# Substitutions in a minibinder against a YdhG-like domain-containing protein

The target was a YdhG-like domain-containing protein from Anaerolineaceae.

Target sequence: MTTLRGRYKQIFEQACETGYIVAREGTPLPVLNAFWHFCKANRMPYLRVTARRKYARIHFDTFPAGRYFSDTEQEALRAIGRKYLKHGKFYMFGRDGITLPAVPLADVPTVADELLRLAMERTNDR

Starting binder sequence: MSEKEKVYSMLVYTSKGERGLEEIEAESYEDALNKMEKIIKEKGVERMLFLATDDKELYEKVKNVFKSSSKKEPFEDVQERAMDVIEEHYEEKE

Here is the predicted structure of the unmutated complex.
């Protein structure tokens, strides 16, 4: 009766623990919104992974953390993307983040950790 | 090795509410990236999609997404469609 709520609760709780949410086809918008609000409440960047069969889209957005990326940080974001995008270089970015469209599934945890570490380094430089 | 790469590249962007597409003549991925950075500074780019690829079919598919789009569509929706095209392209390659 409530198994779908239980699964979505687990997805949310894992995302809070790891610092990023993994979405698949059919993941309800309320689960994604809950993680967005968690990030905003904790002044964390929002990191979403949308997984397909072989590749994932990674969306990394600093807006919930309440500041823009500097030019140097934007260069670092692009360098991460360049290292892991194997089929051409494709970026969607601005001062609020970066989107990487075709990250191999095996590389996702590594890319997510690098992006999160960049955000932590930014915080520590204060 | 140090070899000349066949690179198809473009920068699609918004600046002050206007939309632009610039095809970039480049000898390598690094050359394309350097020219992209110059355009970003010159145009005061707010949001963008940059593509540099050796895959002409992919390049033309993505270019067509932007060329066939309506100026009434939010730029973000067109970008999303371009991302879908890229991802579908790579999911098909085996």
């Amino acid at each position: 009766m409530t198994t779908l709520r239980g699964r979505y609760k687990q997805i949310f709780e894992q995302a809070c623990e790891t610092g990023y949410i993994v979405a698949r086809e059919g993941t309800p918008l309320p689960v994604l919104n809950a993680f967005w609000h968690f990030c905003k409440a904790n002044r964390m960047p929002y990191l979403r992974v949308t997984a397909r069969r072989k590749y994932a889209r990674i969306h990394f957005d600093t807006f919930p953390a309440g500041r823009y990326f500097s030019d140097t940080e934007q260069e670092a974001l692009r360098a991460i993307g360049r290292k892991y995008l194997k089929h051409g270089k494709f970026y969607m970015f601005g001062r609020d983040g970066i989107t990487l469209p075709a990250v191999p599934l095996a590389d996702v945890p590594t890319v997510a950790d690098e992006l999160l570490r960049l955000a932590m380094e930014r915080t520590n430089d204060r | 090795m140090s070899e000349k790469e066949k690179v198809y590249s473009m920068l699609v962007y918004t600046s002050k509410g206007e939309r632009g597409l610039e095809e970039i003549e480049a000898e390598s991925y690094e050359d394309a990236l350097n020219k992209m950075e110059k355009i970003i500074k010159e145009k005061g780019v707010e949001r963008m999609l940059f593509l540099a690829t050796d895959d002409k079919e992919l390049y033309e598919k993505v270019k067509n997404v932007f060329k066939s789009s309506s100026k009434k569509e939010p730029f973000e929706d067109v970008q999303e469609r371009a991302m879908d095209v890229i991802e579908e392209h790579y999911e098909e390659k085996e």

All structures and binding effects described here were predicted by computation, and none was measured.

## Round 1: E91K

E91K was predicted to be harmful, and the starting design remained the parent. Binder E91, in helix 3, had rested against target R52 and made hydrogen bonds involving the backbone of target R53, K54 and Y55. The lysine only grazed R52, and the binder adopted a different pose. A positive charge probably suited this basic target loop poorly.

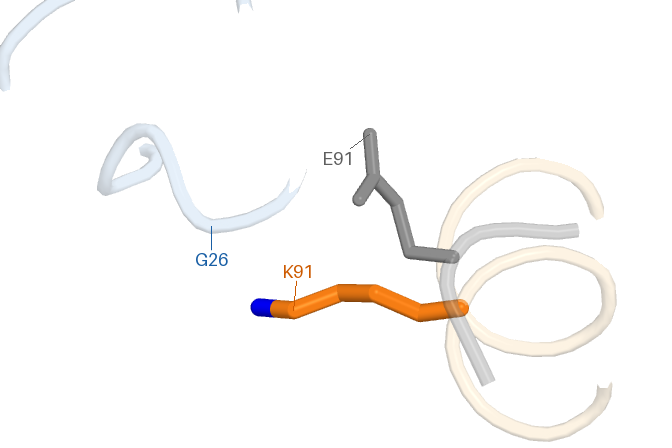
E91K near target G26, with the old binder laid onto the new pose; in close-ups, old side chains are gray, new ones orange and target residues blue. Throughout, dashed lines are the polar contacts of just the one model drawn; the description keeps to bonds found in a majority of the models.

## Round 2: E37Y+M48F

E37Y+M48F came out behind the parent in the prediction. In binder helix 1, E37 had formed a salt bridge with target R78, which the uncharged tyrosine could not replace. In strand 3, F48 kept the methionine's contact with target F93 and added M92, but neighboring binder F50 lost its backbone hydrogen bond to target Y91. Either the missing charge or disturbed strand pairing could have been responsible.

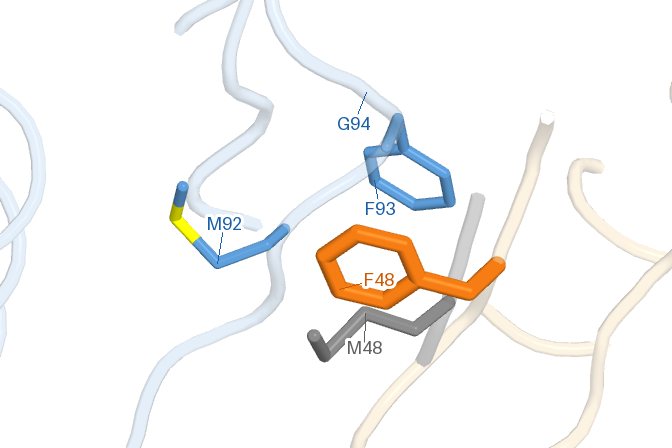
M48F with target M92, F93 and G94.

## Round 3: I86M

I86M gave a far poorer predicted binder. In the parent, I86 of helix 3 lay against target F90 and P101; with methionine, the complex could not be placed reliably. Both side chains are hydrophobic, so the stiffer, branched shape of isoleucine may have mattered.

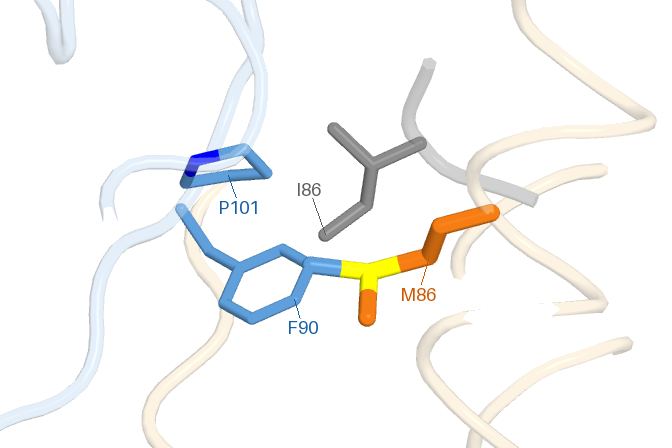
I86M with target F90 and P101.

## Round 4: M36A

With M36A, predicted affinity was much lower, and no dependable binding mode emerged. Binder M36, in helix 1, had only brushed target R78, a contact too slight to explain the result. The methionine may have supported the binder's own fold.

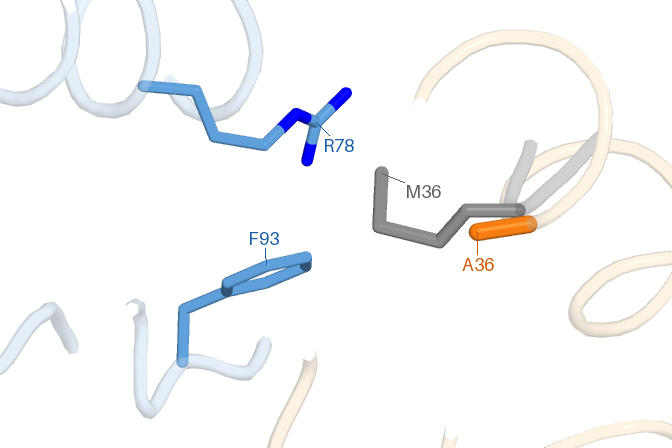
M36A with target R78 and F93, the variant laid onto the earlier design's pose.

## Round 5: I40F+I86W

I40F+I86W was a poorer predicted binder than the parent. I40, in binder helix 1, had leaned on target F93, whereas F40 made only glancing contact with target Q74. In helix 3, W86 stayed against target F90 and P101 and also reached A102. The lost F93 contact was a plausible cause, although neither substitution was tested alone.

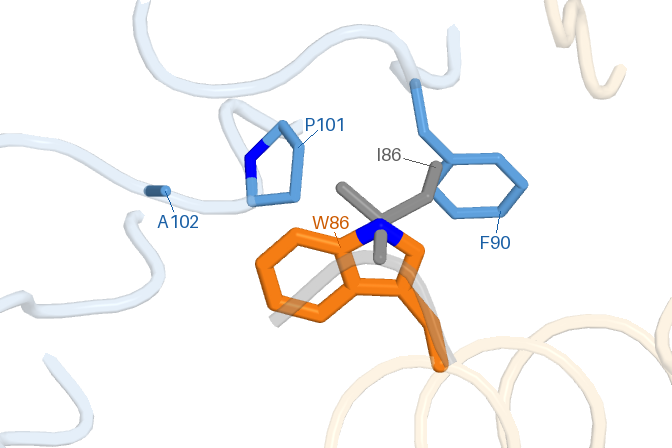
I86W with target F90, P101 and A102.

## Round 6: E80R

E80R lowered predicted affinity. The glutamate in binder helix 3 had formed a salt bridge with target R57, but the arginine found no lasting partner. Binder F50 also lost its packing against target Y91. The charge reversal probably turned attraction to R57 into repulsion.

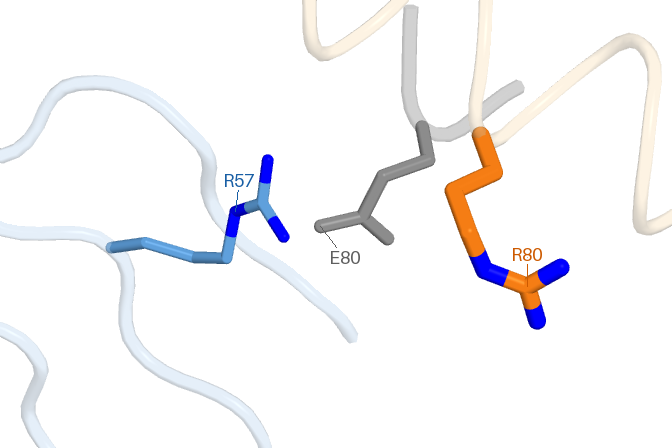
E80R with target R57.

## Round 7: E87V

E87V was predicted to be very harmful. From binder helix 3, E87 had nestled against target R52, R57 and P101, forming salt bridges with the arginines. The valine variant had no trustworthy docked structure. Valine lacks both the reach and the charge of glutamate, and is less favorable in helices, any of which could have contributed.

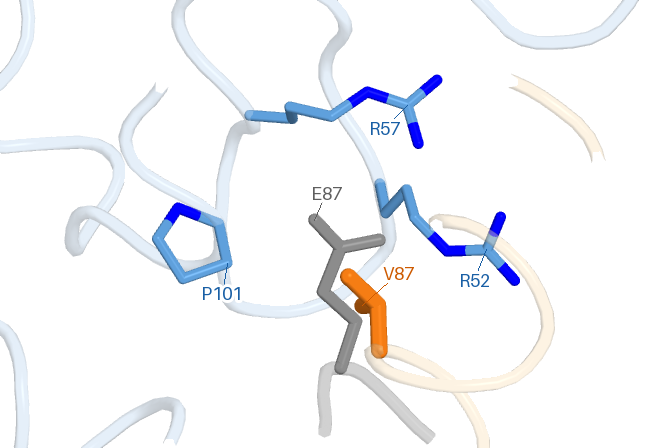
E87V with target R52, R57 and P101.

## Round 8: F50Q

F50Q was predicted to be harmless but brought no clear gain, so the parent was retained. In binder strand 3, glutamine preserved the backbone hydrogen bond to target Y91 while giving up the phenyl ring's contact with it. Contacts of binder Y29 with target K89 and binder M83 with target F90 also lapsed. This position appeared to contribute mainly through its backbone.

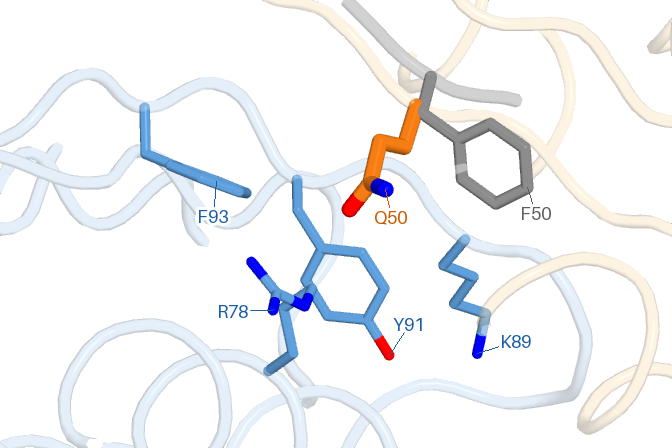
F50Q with target R78, K89, Y91 and F93.

## Round 9: Y90I+E91D

Y90I+E91D was probably a poorer predicted binder, though the result was uncertain. Binder Y90, in helix 3, had contacted target Y55, H87 and A102, with hydrogen bonds to K54 and the H87 backbone; isoleucine retained only the Y55 contact. Binder D91 merely skimmed target R52, R53 and Y55. Aspartate kept the charge but may have been too short for the glutamate's hydrogen bonds.

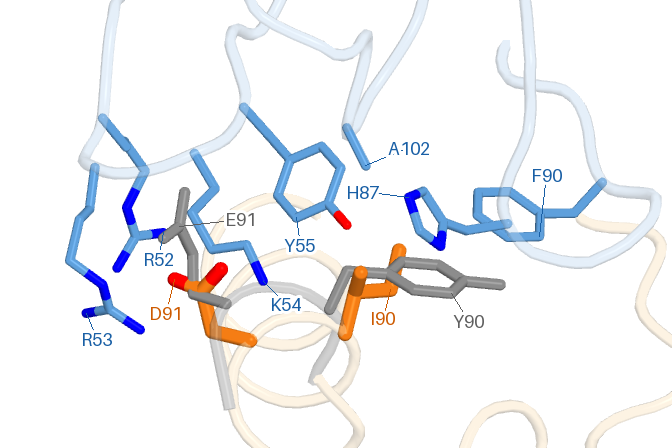
Y90I+E91D with target R52, R53, K54, Y55, H87, F90 and A102.

## Round 10: E30D+E91Y

Predicted affinity was lower for E30D+E91Y. In binder helix 1, D30 formed a salt bridge with target R82, which E30 had hardly reached. In helix 3, Y91 stayed against target R52 but lost the glutamate's hydrogen bonds to the loop. The pose shifted, and binder Y90 parted from target H87. Given round 1, the loss of E91 was the likelier cause.

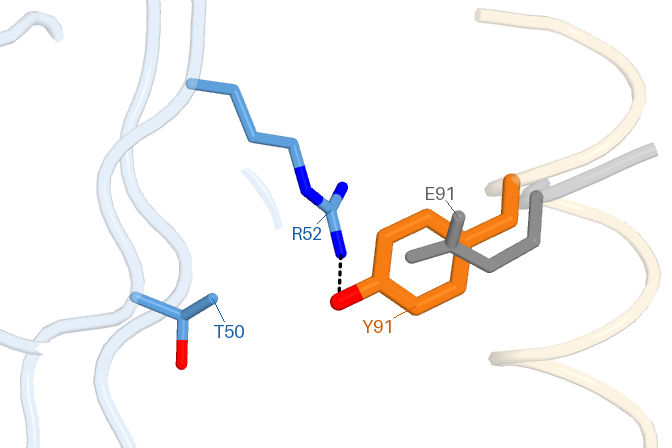
E91Y with target T50 and R52, the old binder laid onto the new pose.

## Round 11: D84Q

D84Q came out ahead in the prediction and became the new parent. The aspartate in binder helix 3 had formed salt bridges with target R52 and R57, whereas glutamine made only faint contact with R57. Binder F50 also stopped pressing on target Y91. These losses did not explain the gain. Glutamine may have helped by favoring the helix or easing repulsion among the binder's nearby acidic residues.

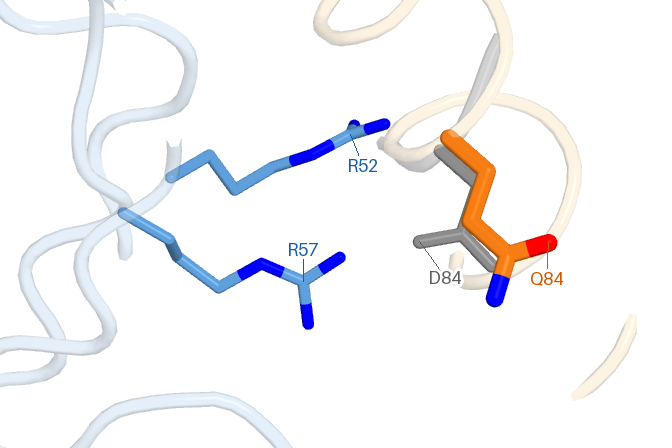
D84Q with target R52 and R57.

## Round 12: E88K

E88K fell far behind the D84Q parent in the prediction. Binder E88, in helix 3, had been only marginally in contact with target R52, and the lysine made no persistent contact. Binder E91 also lost a backbone hydrogen bond with target R53. So large an effect from a peripheral residue suggested that charge near the basic loop mattered even without a salt bridge.

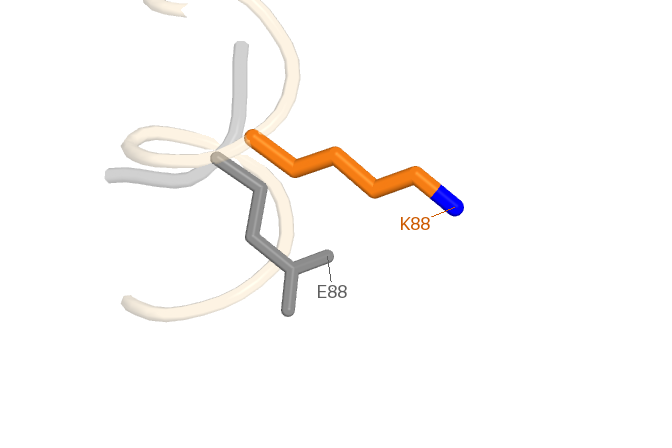
E88K, with the old binder laid onto the new pose and no target residue close enough to be drawn.

## Round 13: Y90L

Y90L was predicted to be harmful. In this parent, Y90 of helix 3 lay against target Y55, K89 and A102, but leucine reached only Y55. Binder F50 regained its packing with target Y91, while the parent's salt bridge between binder E30 and target R82 disappeared. Like isoleucine in round 9, leucine seemed too small to span the site.

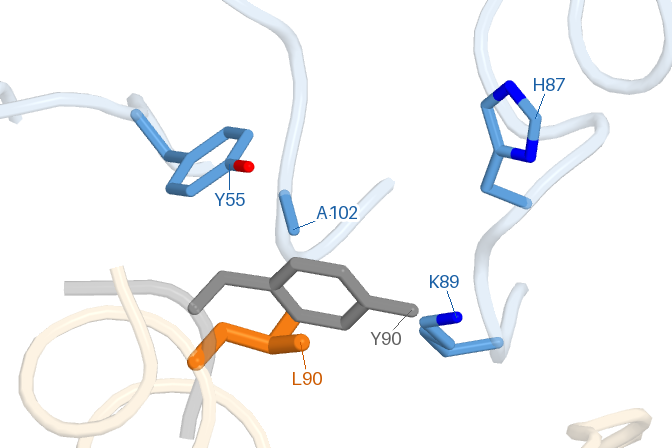
Y90L with target Y55, H87, K89 and A102.

## Round 14: E91K+K93S

E91K+K93S was a much poorer predicted binder, with no reliably modelled complex. Binder E91 had been packed and hydrogen-bonded along the target's R52–Y55 loop. Binder K93, in the tail after helix 3, had made a backbone hydrogen bond with target K54, which serine could in principle retain. E91K had been unfavorable alone, but a contribution from K93S could not be excluded.

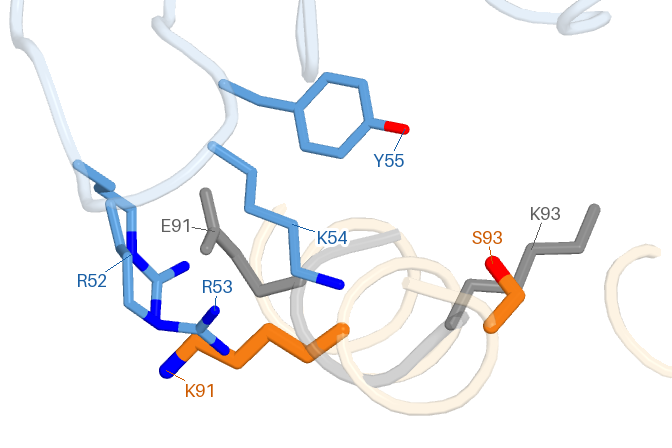
E91K+K93S with target R52, R53, K54 and Y55, the variant laid onto the earlier design's pose.

## Round 15: E88D+E91K

For E88D+E91K, predicted affinity was far lower, and the binder's placement was unresolved. E88D shortened a helix 3 side chain at the fringe of target R52 without changing its charge. E91K again replaced the glutamate that engaged the target's basic loop. That reversal probably contributed, although the effect of E88D was not isolated.

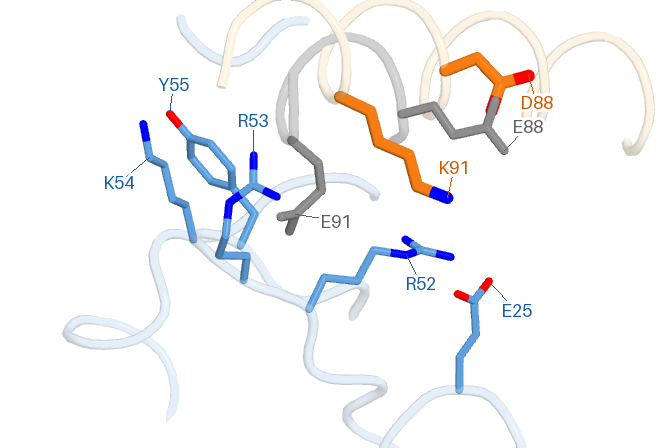
E88D+E91K with target E25, R52, R53, K54 and Y55.

## Round 16: E30D+M48G

E30D+M48G was predicted to be helpful and was carried forward with D84Q. Binder D30 preserved the salt bridge to target R82. In strand 3, M48 had only loosely met target Y91 and M92, whereas G48 formed a backbone hydrogen bond with target F93. Binder L11 and V45 now also contacted F93, and binder F50 settled against target Y91. Removing the side chain may have let the strands pair more closely, consistent with the weakened pairing seen with bulky F48. However, M48G was never tested alone.

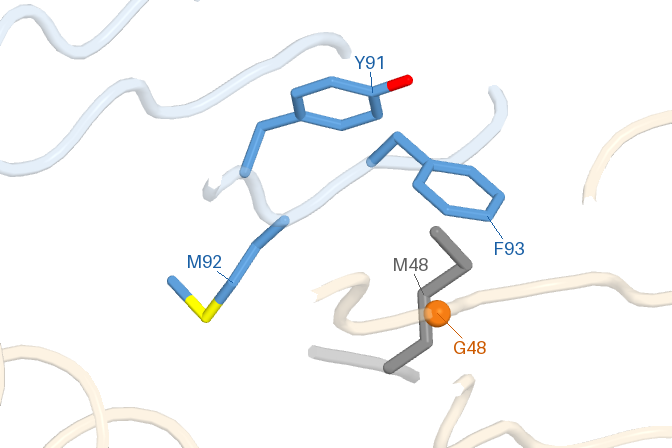
M48G with target Y91, M92 and F93.

## Round 17: L33H+L51V

L33H+L51V was a better predicted binder than the round 16 parent and replaced it. In binder helix 1, L33 had contacted target R82, K89 and Y91. Histidine lay against R78, R82 and Y91 and added a hydrogen bond to Y91, as a polar ring can and leucine cannot. In strand 3, V51 kept the leucine's contact with target F90, and binder A52 gained packing against target K89. The hydrogen bond, valine's preference for strands, or both may have helped.

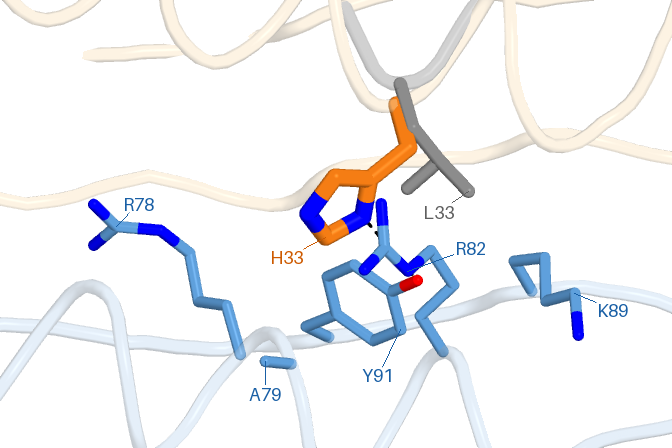
L33H with target R78, A79, R82, K89 and Y91.

## Final design

The best design overall carried E30D+L33H+M48G+L51V+D84Q. It was a far better predicted binder than the starting design, and its interface was modelled with confidence.

Final binder sequence: MSEKEKVYSMLVYTSKGERGLEEIEAESYDDAHNKMEKIIKEKGVERGLFVATDDKELYEKVKNVFKSSSKKEPFEDVQERAMQVIEEHYEEKE

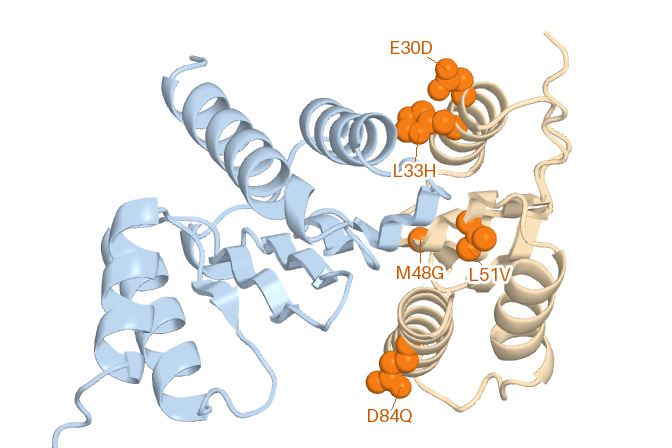
The final complex, with the target in pale blue, the binder in pale orange and side chains that differ from the start as orange spheres.

## What the predictions favored

The predictions favored backbone pairing of binder G48, F50 and A52 with target F93, Y91 and K89, respectively. The best design had no side chain at position 48, while position 50 tolerated glutamine. Hydrophobic binder residues surrounded this pairing: L11, I40 and V45 at target F93, V51 and I86 at target F90, and M83 and I86 at target P101. Helix 1 offered H33 as a hydrogen-bonding partner for target Y91 and E37 as a counter-charge to target R78, though these preferences rested on paired substitutions.

On binder helix 3, the predictions favored glutamates at 80 and 87 for target R57, at 88 near the basic R52–Y55 loop, and at 91 for that loop's backbone. Position 90 did best with a tyrosine spanning target Y55, H87 and A102. Position 84 was an exception to the acidic pattern, where neutral glutamine was preferred despite the lost salt bridges.

The changes to avoid, according to the predictions, were positive charge at binder positions 80, 88 and 91, valine at 87, smaller aliphatic residues at 90, methionine at 86 and alanine at 36.